# Design review: a minibinder against chorismate mutase

Target, chorismate mutase from Oscillospiraceae (possibly a single domain of it): MENKSDLTALRAAIDEIDRQLLDLFCQRMEVVAQVGLYKKAQGLPVLHPAREQEILERVRHNCPDEMGDYASDYFAQMMRISREYQQHILKGEQ

Starting design, a 92-residue minibinder: SLNAPITAGLIIVFAAIKAAIARNGKNESAQNAVRLYRRLTERQLERVRRALEEAGGGDEEARRSIAQLEALLREVRELEREVAEYLAEHHQ

Predicted structure:
Amino acid sequence: MENKSDLTALRAAIDEIDRQLLDLFCQRMEVVAQVGLYKKAQGLPVLHPAREQEILERVRHNCPDEMGDYASDYFAQMMRISREYQQHILKGEQ
Amino acid sequence: SLNAPITAGLIIVFAAIKAAIARNGKNESAQNAVRLYRRLTERQLERVRRALEEAGGGDEEARRSIAQLEALLREVRELEREVAEYLAEHHQ
């Protein structure tokens, strides 16, 4: 009984963290959409591999060493998802 | 909070869209950009309004953001009408 109560408390902590991550993700995607519109309006290229590498370098340096590869992988996937989202909303704009 | 920087981004994007229309004209690409911009602005306004309600109305930064977003929304809705009317008249 107490083991289930302790696990419930730990799951609640993760649920709250996930709520905050989701809120930040949604706000990030709003800015991704803004960047997409700006680049299209300015005639700038959409893909920026150097910018993505800068983000991955910064993430690795601001993370505990044992988490660095996991954080880098997480951000790489998030950036892929962001590119797909941006392409989708700009396609609908067309 | 991120309300102020996200709202500032919308101001930058609107200026870029208006400049692009001035250069390239009122075309289908312009209409699509303006429509997407309006949707982003509406979504941000809704988000900031909810944040203000949760704060009991006392968040001055949220109030300022709402005023800015409402002004942007009025301008972009007028621009959207103008582009749509132009395209309808010129069969674009």

The site was largely helical, covering target residues from Asp23 to Gln42 and a C-terminal stretch from Tyr85 onward. The binder's first helix lay along target Gln27, Val31, Gln34, Leu37, Tyr38 and Ala41. Its second helix reached target Gln27, Glu30, Ala33, Leu37 and the C-terminal stretch.

All structures and binding effects described here were computed, not measured. Each trial made its substitutions in the running best, initially the starting design, and was compared with it.

## 1. Arg35 to Phe

Binder Arg35, in the second helix, only grazed target Glu93. With Phe there, the design was an equivalent predicted binder and was not kept. The ring found no lasting contact, suggesting that this position contributed little.

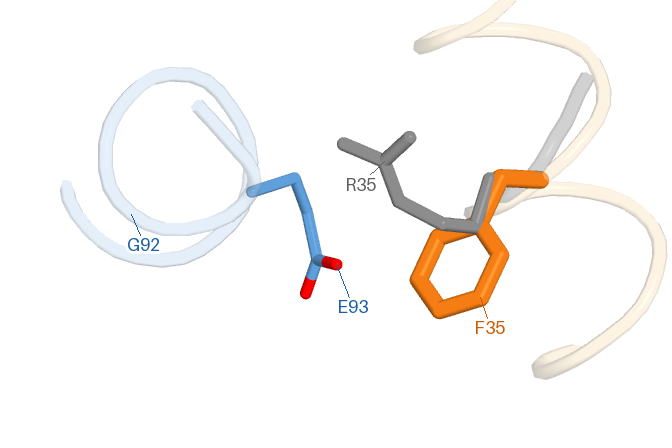
Arg35 to Phe near target Gly92 and Glu93, with the old side chain gray, the new one orange and target residues blue. The close-ups each come from a single predicted structure, whose polar contacts are dashed; only those that persist from model to model count as bonds in the text.

## 2. Leu40 to Lys

Binder Leu40, also in the second helix, packed against target Ala33. Lys made the design a far poorer predicted binder. No reliable bound arrangement emerged, probably because a charged amine is costly to bury against an alanine methyl group.

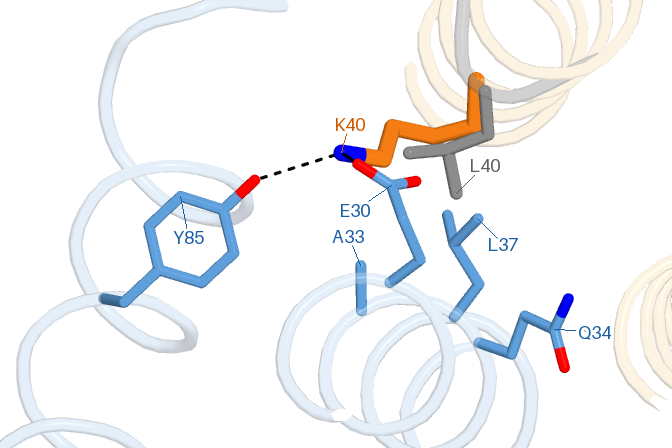
Leu40 to Lys among target Glu30, Ala33, Gln34, Leu37 and Tyr85.

## 3. Leu10 to Arg

In the binder's first helix, Leu10 rested on target Gln34. The Arg variant was a much poorer predicted binder. Its placement on the target was uncertain; a long, charged side chain may not have fitted the space that compact leucine filled.

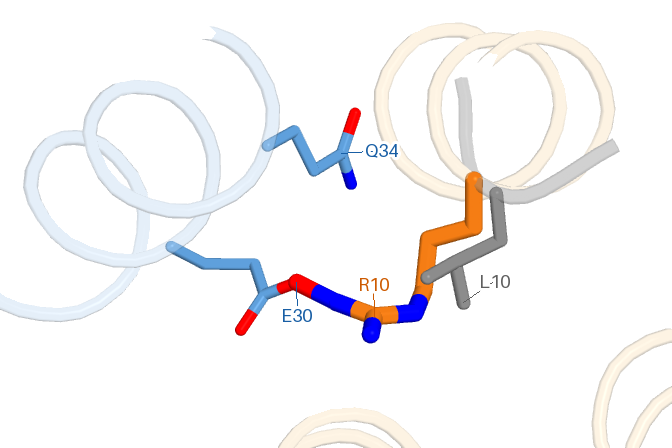
Leu10 to Arg beside target Glu30 and Gln34.

## 4. Leu2 to Phe, Asn32 to Asp, Tyr37 to Pro

Binder Leu2, in the N-terminal loop, packed on target Gln27. In the second helix, Asn32 touched target Glu93 and Gln94 and hydrogen-bonded to the Glu93 backbone, while Tyr37 lay on target Leu37. Together, the substitutions gave a far poorer predicted binder.

Phe2 additionally reached target Leu24, but Asp32 lost the hydrogen bond, Pro37 scarcely met target Leu37, and binder Leu40 left target Ala33. Proline disrupts helices and was a plausible cause, though it was not tested alone.

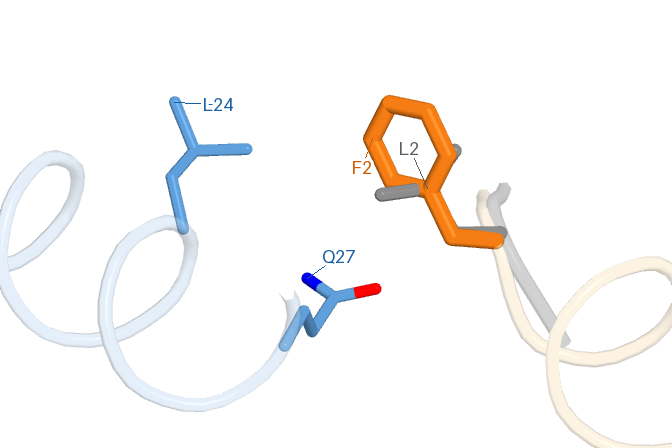
Leu2 to Phe beside target Leu24 and Gln27.

## 5. Leu10 to Met

Met replaced binder Leu10, which packed on target Gln34. The result was a much poorer predicted binder. Met10 still touched that glutamine, but binder Val13 lost target Leu37. Hydrophobicity alone was apparently insufficient, and leucine's branched shape may have helped seat the helix.

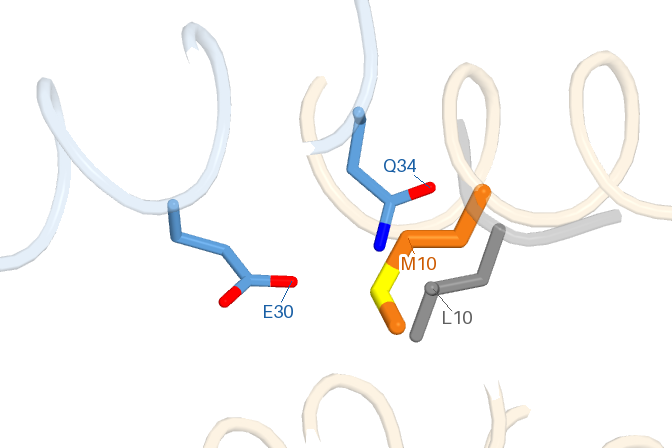
Leu10 to Met near target Glu30 and Gln34.

## 6. Leu10 to Gln, Ala16 to Phe, Leu36 to Trp

Binder Leu10 met target Gln34, Ala16 met target Tyr38, and Leu36 sat against target Leu37 and Ile89. This combination was a far poorer predicted binder, with no dependable position on the target. The large rings may have crowded the interface, although losing Leu10 could have been enough.

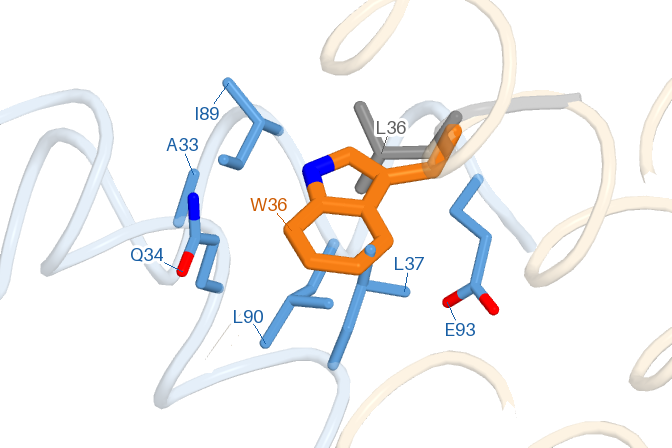
Leu36 to Trp, overlaid on the earlier design's pose, near target Leu37, Ile89 and Leu90.

## 7. Leu40 to His

His took the place of binder Leu40 against target Ala33. A much poorer predicted binder resulted, and its docking was uncertain. Histidine is mostly uncharged at neutral pH, so polarity or shape, and not just lysine's charge, probably mattered here.

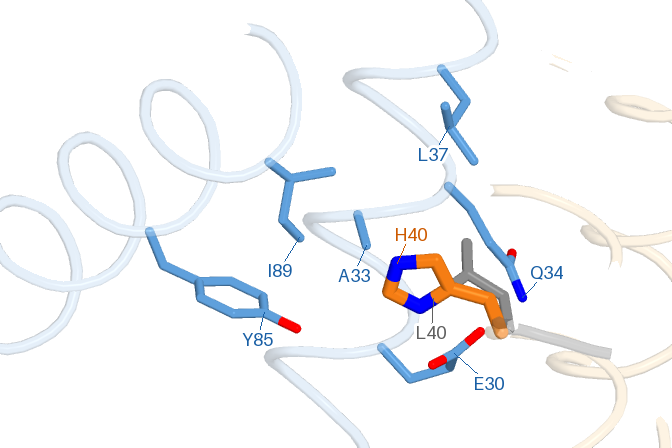
Leu40 to His among target Glu30, Ala33, Leu37 and Tyr85.

## 8. Gln44 to Thr

Binder Gln44, in the second helix, had no consistent contact with the target. The Thr variant was a better predicted binder and became the running best.

Thr44 hydrogen-bonded to target Glu30. Binder Arg47 gained packing and a salt bridge with the same glutamate, while Arg43 gave up its own bridge and Leu36 lost target Ile89. The short side chain may have both offered a hydroxyl to the carboxylate and left room for Arg47.

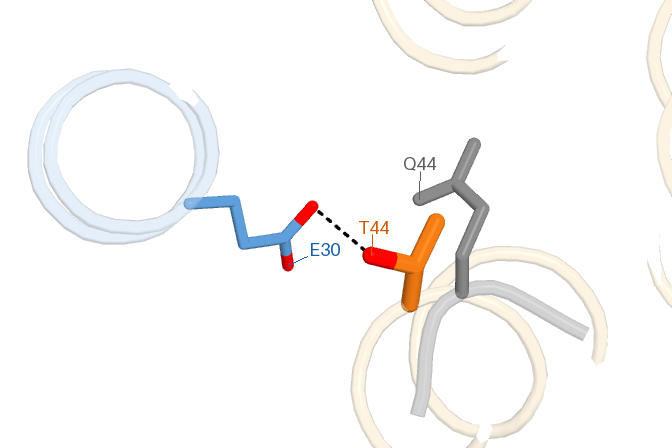
Gln44 to Thr beside target Glu30.

## 9. Leu40 to Lys, with Thr44 present

Binder Leu40 now packed against target Glu30 and Gln34 as well as Ala33. Substituting Lys produced a far poorer predicted binder that could not be placed reliably. The nearby glutamate apparently did not compensate for putting a charge into this packed position.

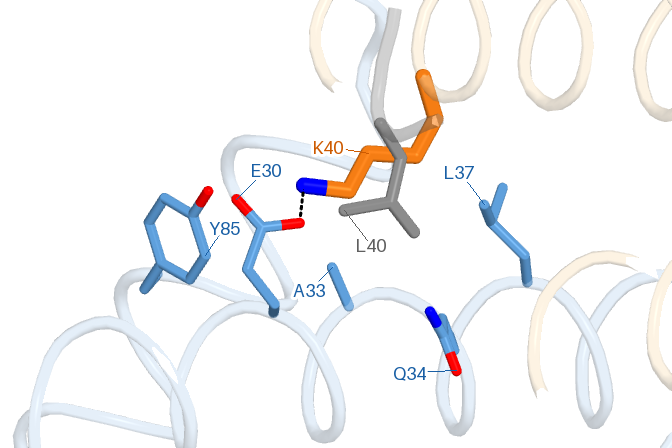
Leu40 to Lys near target Glu30, Ala33 and Gln34.

## 10. Arg39 to Glu, Arg43 to Asn, Arg47 to Met

Binder Arg39 brushed target Gly92 and Gln94, and Arg43 brushed target Glu30 and Tyr85. Arg47 packed on target Gln27 and formed the salt bridge with Glu30. The variant was a much poorer predicted binder, lacking a well-defined binding mode. Removing positive charge around the glutamate was a likely reason, but the individual effects were not separated.

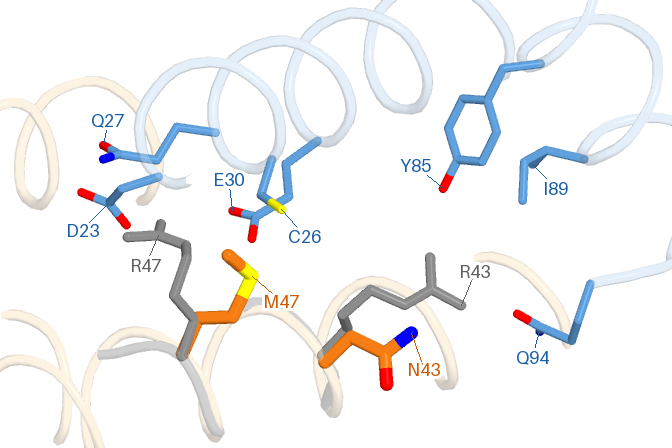
Arg47 to Met and Arg43 to Asn, overlaid on the earlier design's pose, near target Gln27, Glu30 and Tyr85.

## 11. Ile6 to Tyr, Ala16 to Val, Leu36 to Gly

Binder Ile6 packed on target Gln27 and made a backbone hydrogen bond to target Gln34. Ala16 touched target Tyr38, and Leu36 touched target Leu37 and Gly92. These changes yielded a far poorer predicted binder with no trustworthy bound structure. Added bulk on the first helix, or glycine's flexibility and missing side chain on the second, could have been responsible.

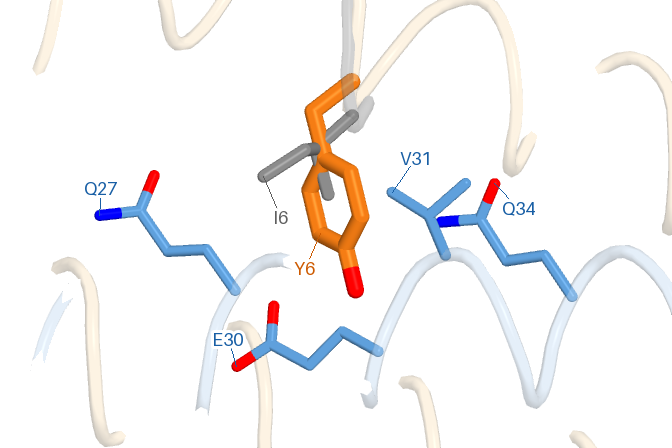
Ile6 to Tyr, overlaid on the earlier design's pose, near target Gln27, Val31 and Gln34.

## 12. Ile17 to Met, Glu28 to Lys, Ala33 to Asp

Binder Ile17 lightly touched target Ala41, Glu28 had no stable contact, and Ala33 just reached target Leu37. The combination was a better predicted binder, and all three substitutions entered the running best.

Asp33 packed on target Leu37 and Lys40 and formed a salt bridge with that lysine, to which binder Ser29 now hydrogen-bonded. Binder Leu36 regained target Ile89, and binder Tyr37 regained target Leu37. Met17 remained marginal and Lys28 made no steady contact, so charge pairing was the likeliest explanation, although Asp33 was never introduced alone.

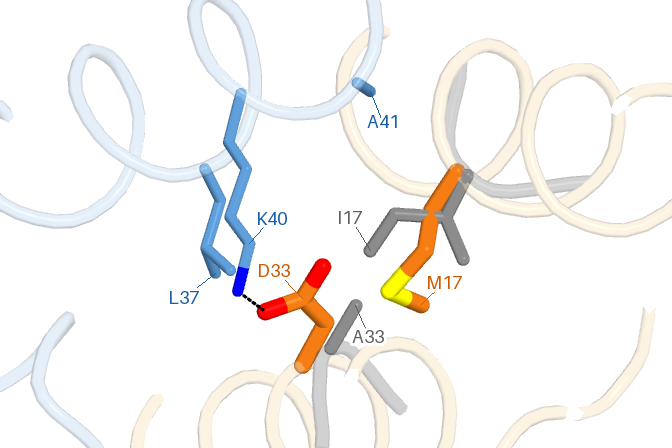
Ala33 to Asp and Ile17 to Met near target Leu37, Lys40 and Ala41.

## 13. Pro5 to Arg, Ser65 to Asn, Ala84 to Asp

Binder Pro5, in the first helix, and Ser65 and Ala84, in the third, had no regular target partners. The variant was a comparable predicted binder and was not retained. The new residues also stayed clear. Binder Leu40 lost target Gln34, Thr44 its hydrogen bond and Arg47 its packing on target Glu30, so those contacts alone evidently did not determine the outcome.

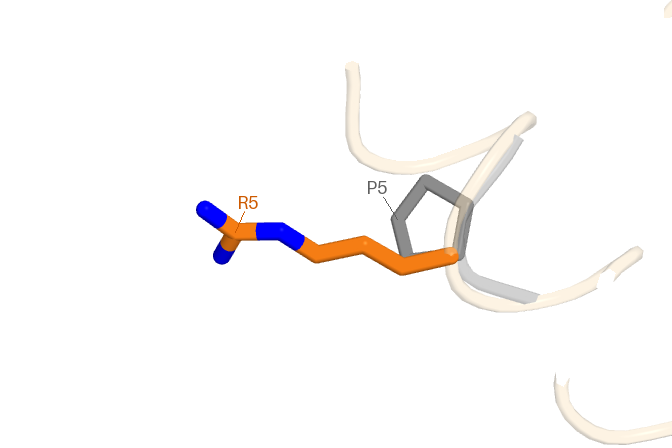
Pro5 to Arg, with no target residue close enough to draw.

## 14. Leu10 to Phe, Asp33 to Asn, Leu36 to Phe

Binder Leu10 lay on target Gln34, Asp33 paired with target Lys40, and Leu36 packed on target Leu37 and Ile89. The substituted design was a poorer predicted binder.

Both phenylalanines kept the leucines' partners. Asn33 hydrogen-bonded to target Lys40, but the salt bridge and binder Ser29's hydrogen bond disappeared. The lost charge pair may have mattered, as may the larger rings.

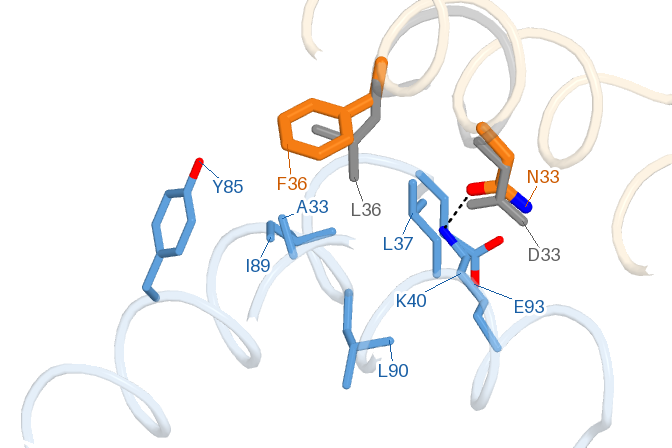
Leu36 to Phe and Asp33 to Asn near target Leu37, Lys40 and Ile89.

## 15. Ile6 to Pro, Leu10 to Asn, Arg43 to Ala

Binder Ile6 and Leu10 held the first helix against target Gln27 and Gln34, while Arg43 skimmed target Tyr85. Replacing them left a much poorer predicted binder.

Pro6 made no lasting contact, Ala43 hardly reached target Glu30, and binder Leu40 lost target Glu30 and Gln34. Asn10 hydrogen-bonded to target Gln34, which apparently could not make up for the lost packing.

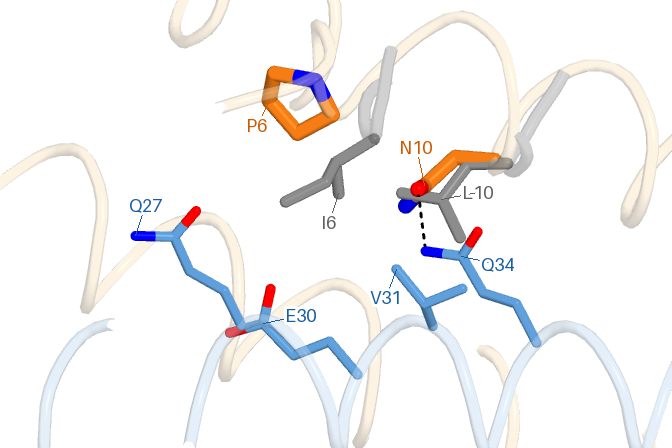
Ile6 to Pro and Leu10 to Asn near target Gln27, Val31 and Gln34.

## 16. Pro5 to Arg, Thr7 to Val, Phe14 to Ala

Binder Pro5, Thr7 and Phe14 belonged to the first helix but did not steadily engage the target. The variant was neither a better nor a poorer predicted binder and was set aside. The replacements made no steady contacts either, probably explaining the tolerance.

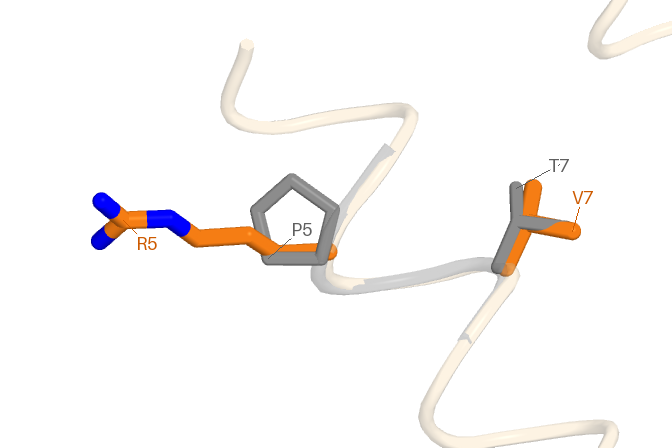
Pro5 to Arg and Thr7 to Val, with no target residue within drawing range.

## 17. Ala71 to Lys

Binder Ala71, in the third helix, had no consistent target contact. Lys gave a similar predicted binder, leaving the running best unchanged. It too found no partner, as expected away from the interface.

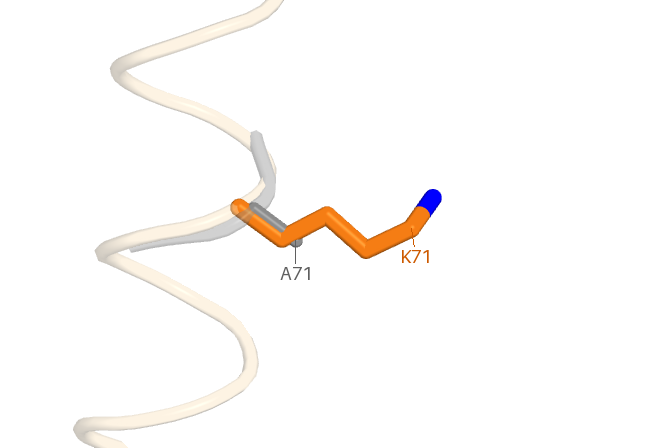
Ala71 to Lys, with no target residue near enough to show.

## 18. Ala19 to Gly, Tyr37 to Leu, Ala67 to Glu

Binder Tyr37 packed on target Leu37, whereas Ala19 and Ala67 had no persistent partners. This design was about as good a predicted binder and was not adopted. The new leucine kept the contact, and binder Met17 also reached target Leu37, perhaps offsetting packing lost by binder Leu40 and Arg47. Gly19 and Glu67 remained uninvolved.

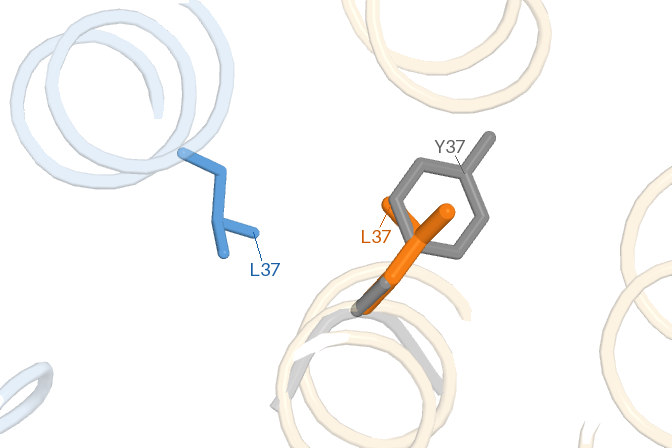
Binder Tyr37 to Leu against target Leu37.

## 19. Tyr37 to Leu

Binder Tyr37, lying against target Leu37, was replaced on its own. The variant was an equivalent predicted binder and was not carried forward. Contacts shifted as in trial 18, suggesting that nonpolar packing sufficed here without tyrosine's ring or hydroxyl.

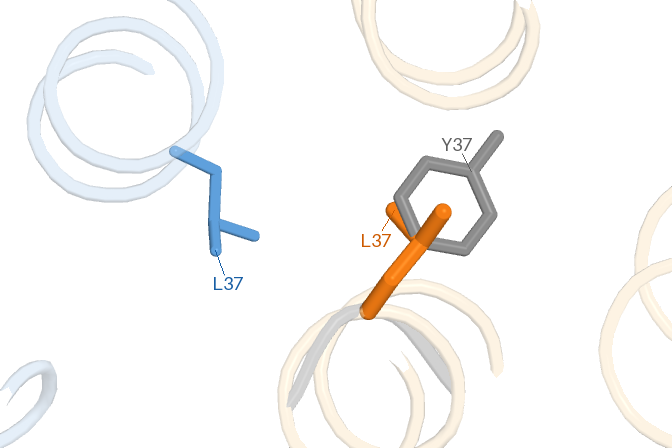
The single substitution of binder Tyr37 to Leu, beside target Leu37.

## The final design

The overall best came from trial 12 and carried Ile17 to Met, Glu28 to Lys, Ala33 to Asp and Gln44 to Thr. It was a better predicted binder than the start, with a confidently modelled interface.

Final sequence: SLNAPITAGLIIVFAAMKAAIARNGKNKSAQNDVRLYRRLTERTLERVRRALEEAGGGDEEARRSIAQLEALLREVRELEREVAEYLAEHHQ

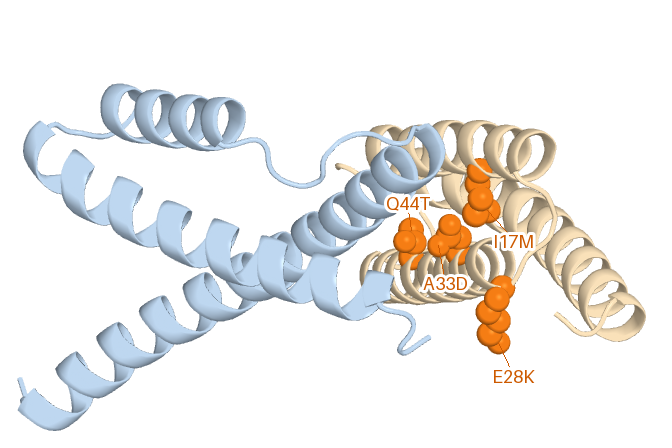
The whole final complex, with the target pale blue, the binder pale orange and side chains that differ from the start as orange spheres.

## What this target wants

The predictions favored a closely fitted nonpolar center, with binder Leu10 on target Gln34 and binder Leu40 over target Glu30, Ala33 and Gln34. Every variant at either position was a poorer predicted binder. Binder Ile6, Val13, Ala16 and Leu36 supplied surrounding packing and are best left as they are, though Val13 was untested and the others were changed only in combinations. Binder position 37 accepted Tyr or Leu.

Around that center, the predictions favored complementary polar groups: binder Thr44 and Arg47 at target Glu30 and, less certainly, binder Asp33 and Ser29 at target Lys40. They argued against polar or charged residues at binder positions 10 and 40, even Met at 10, and combinations that put proline or extra bulk at helical contact positions. The tested changes in the binder's third helix made little predicted difference.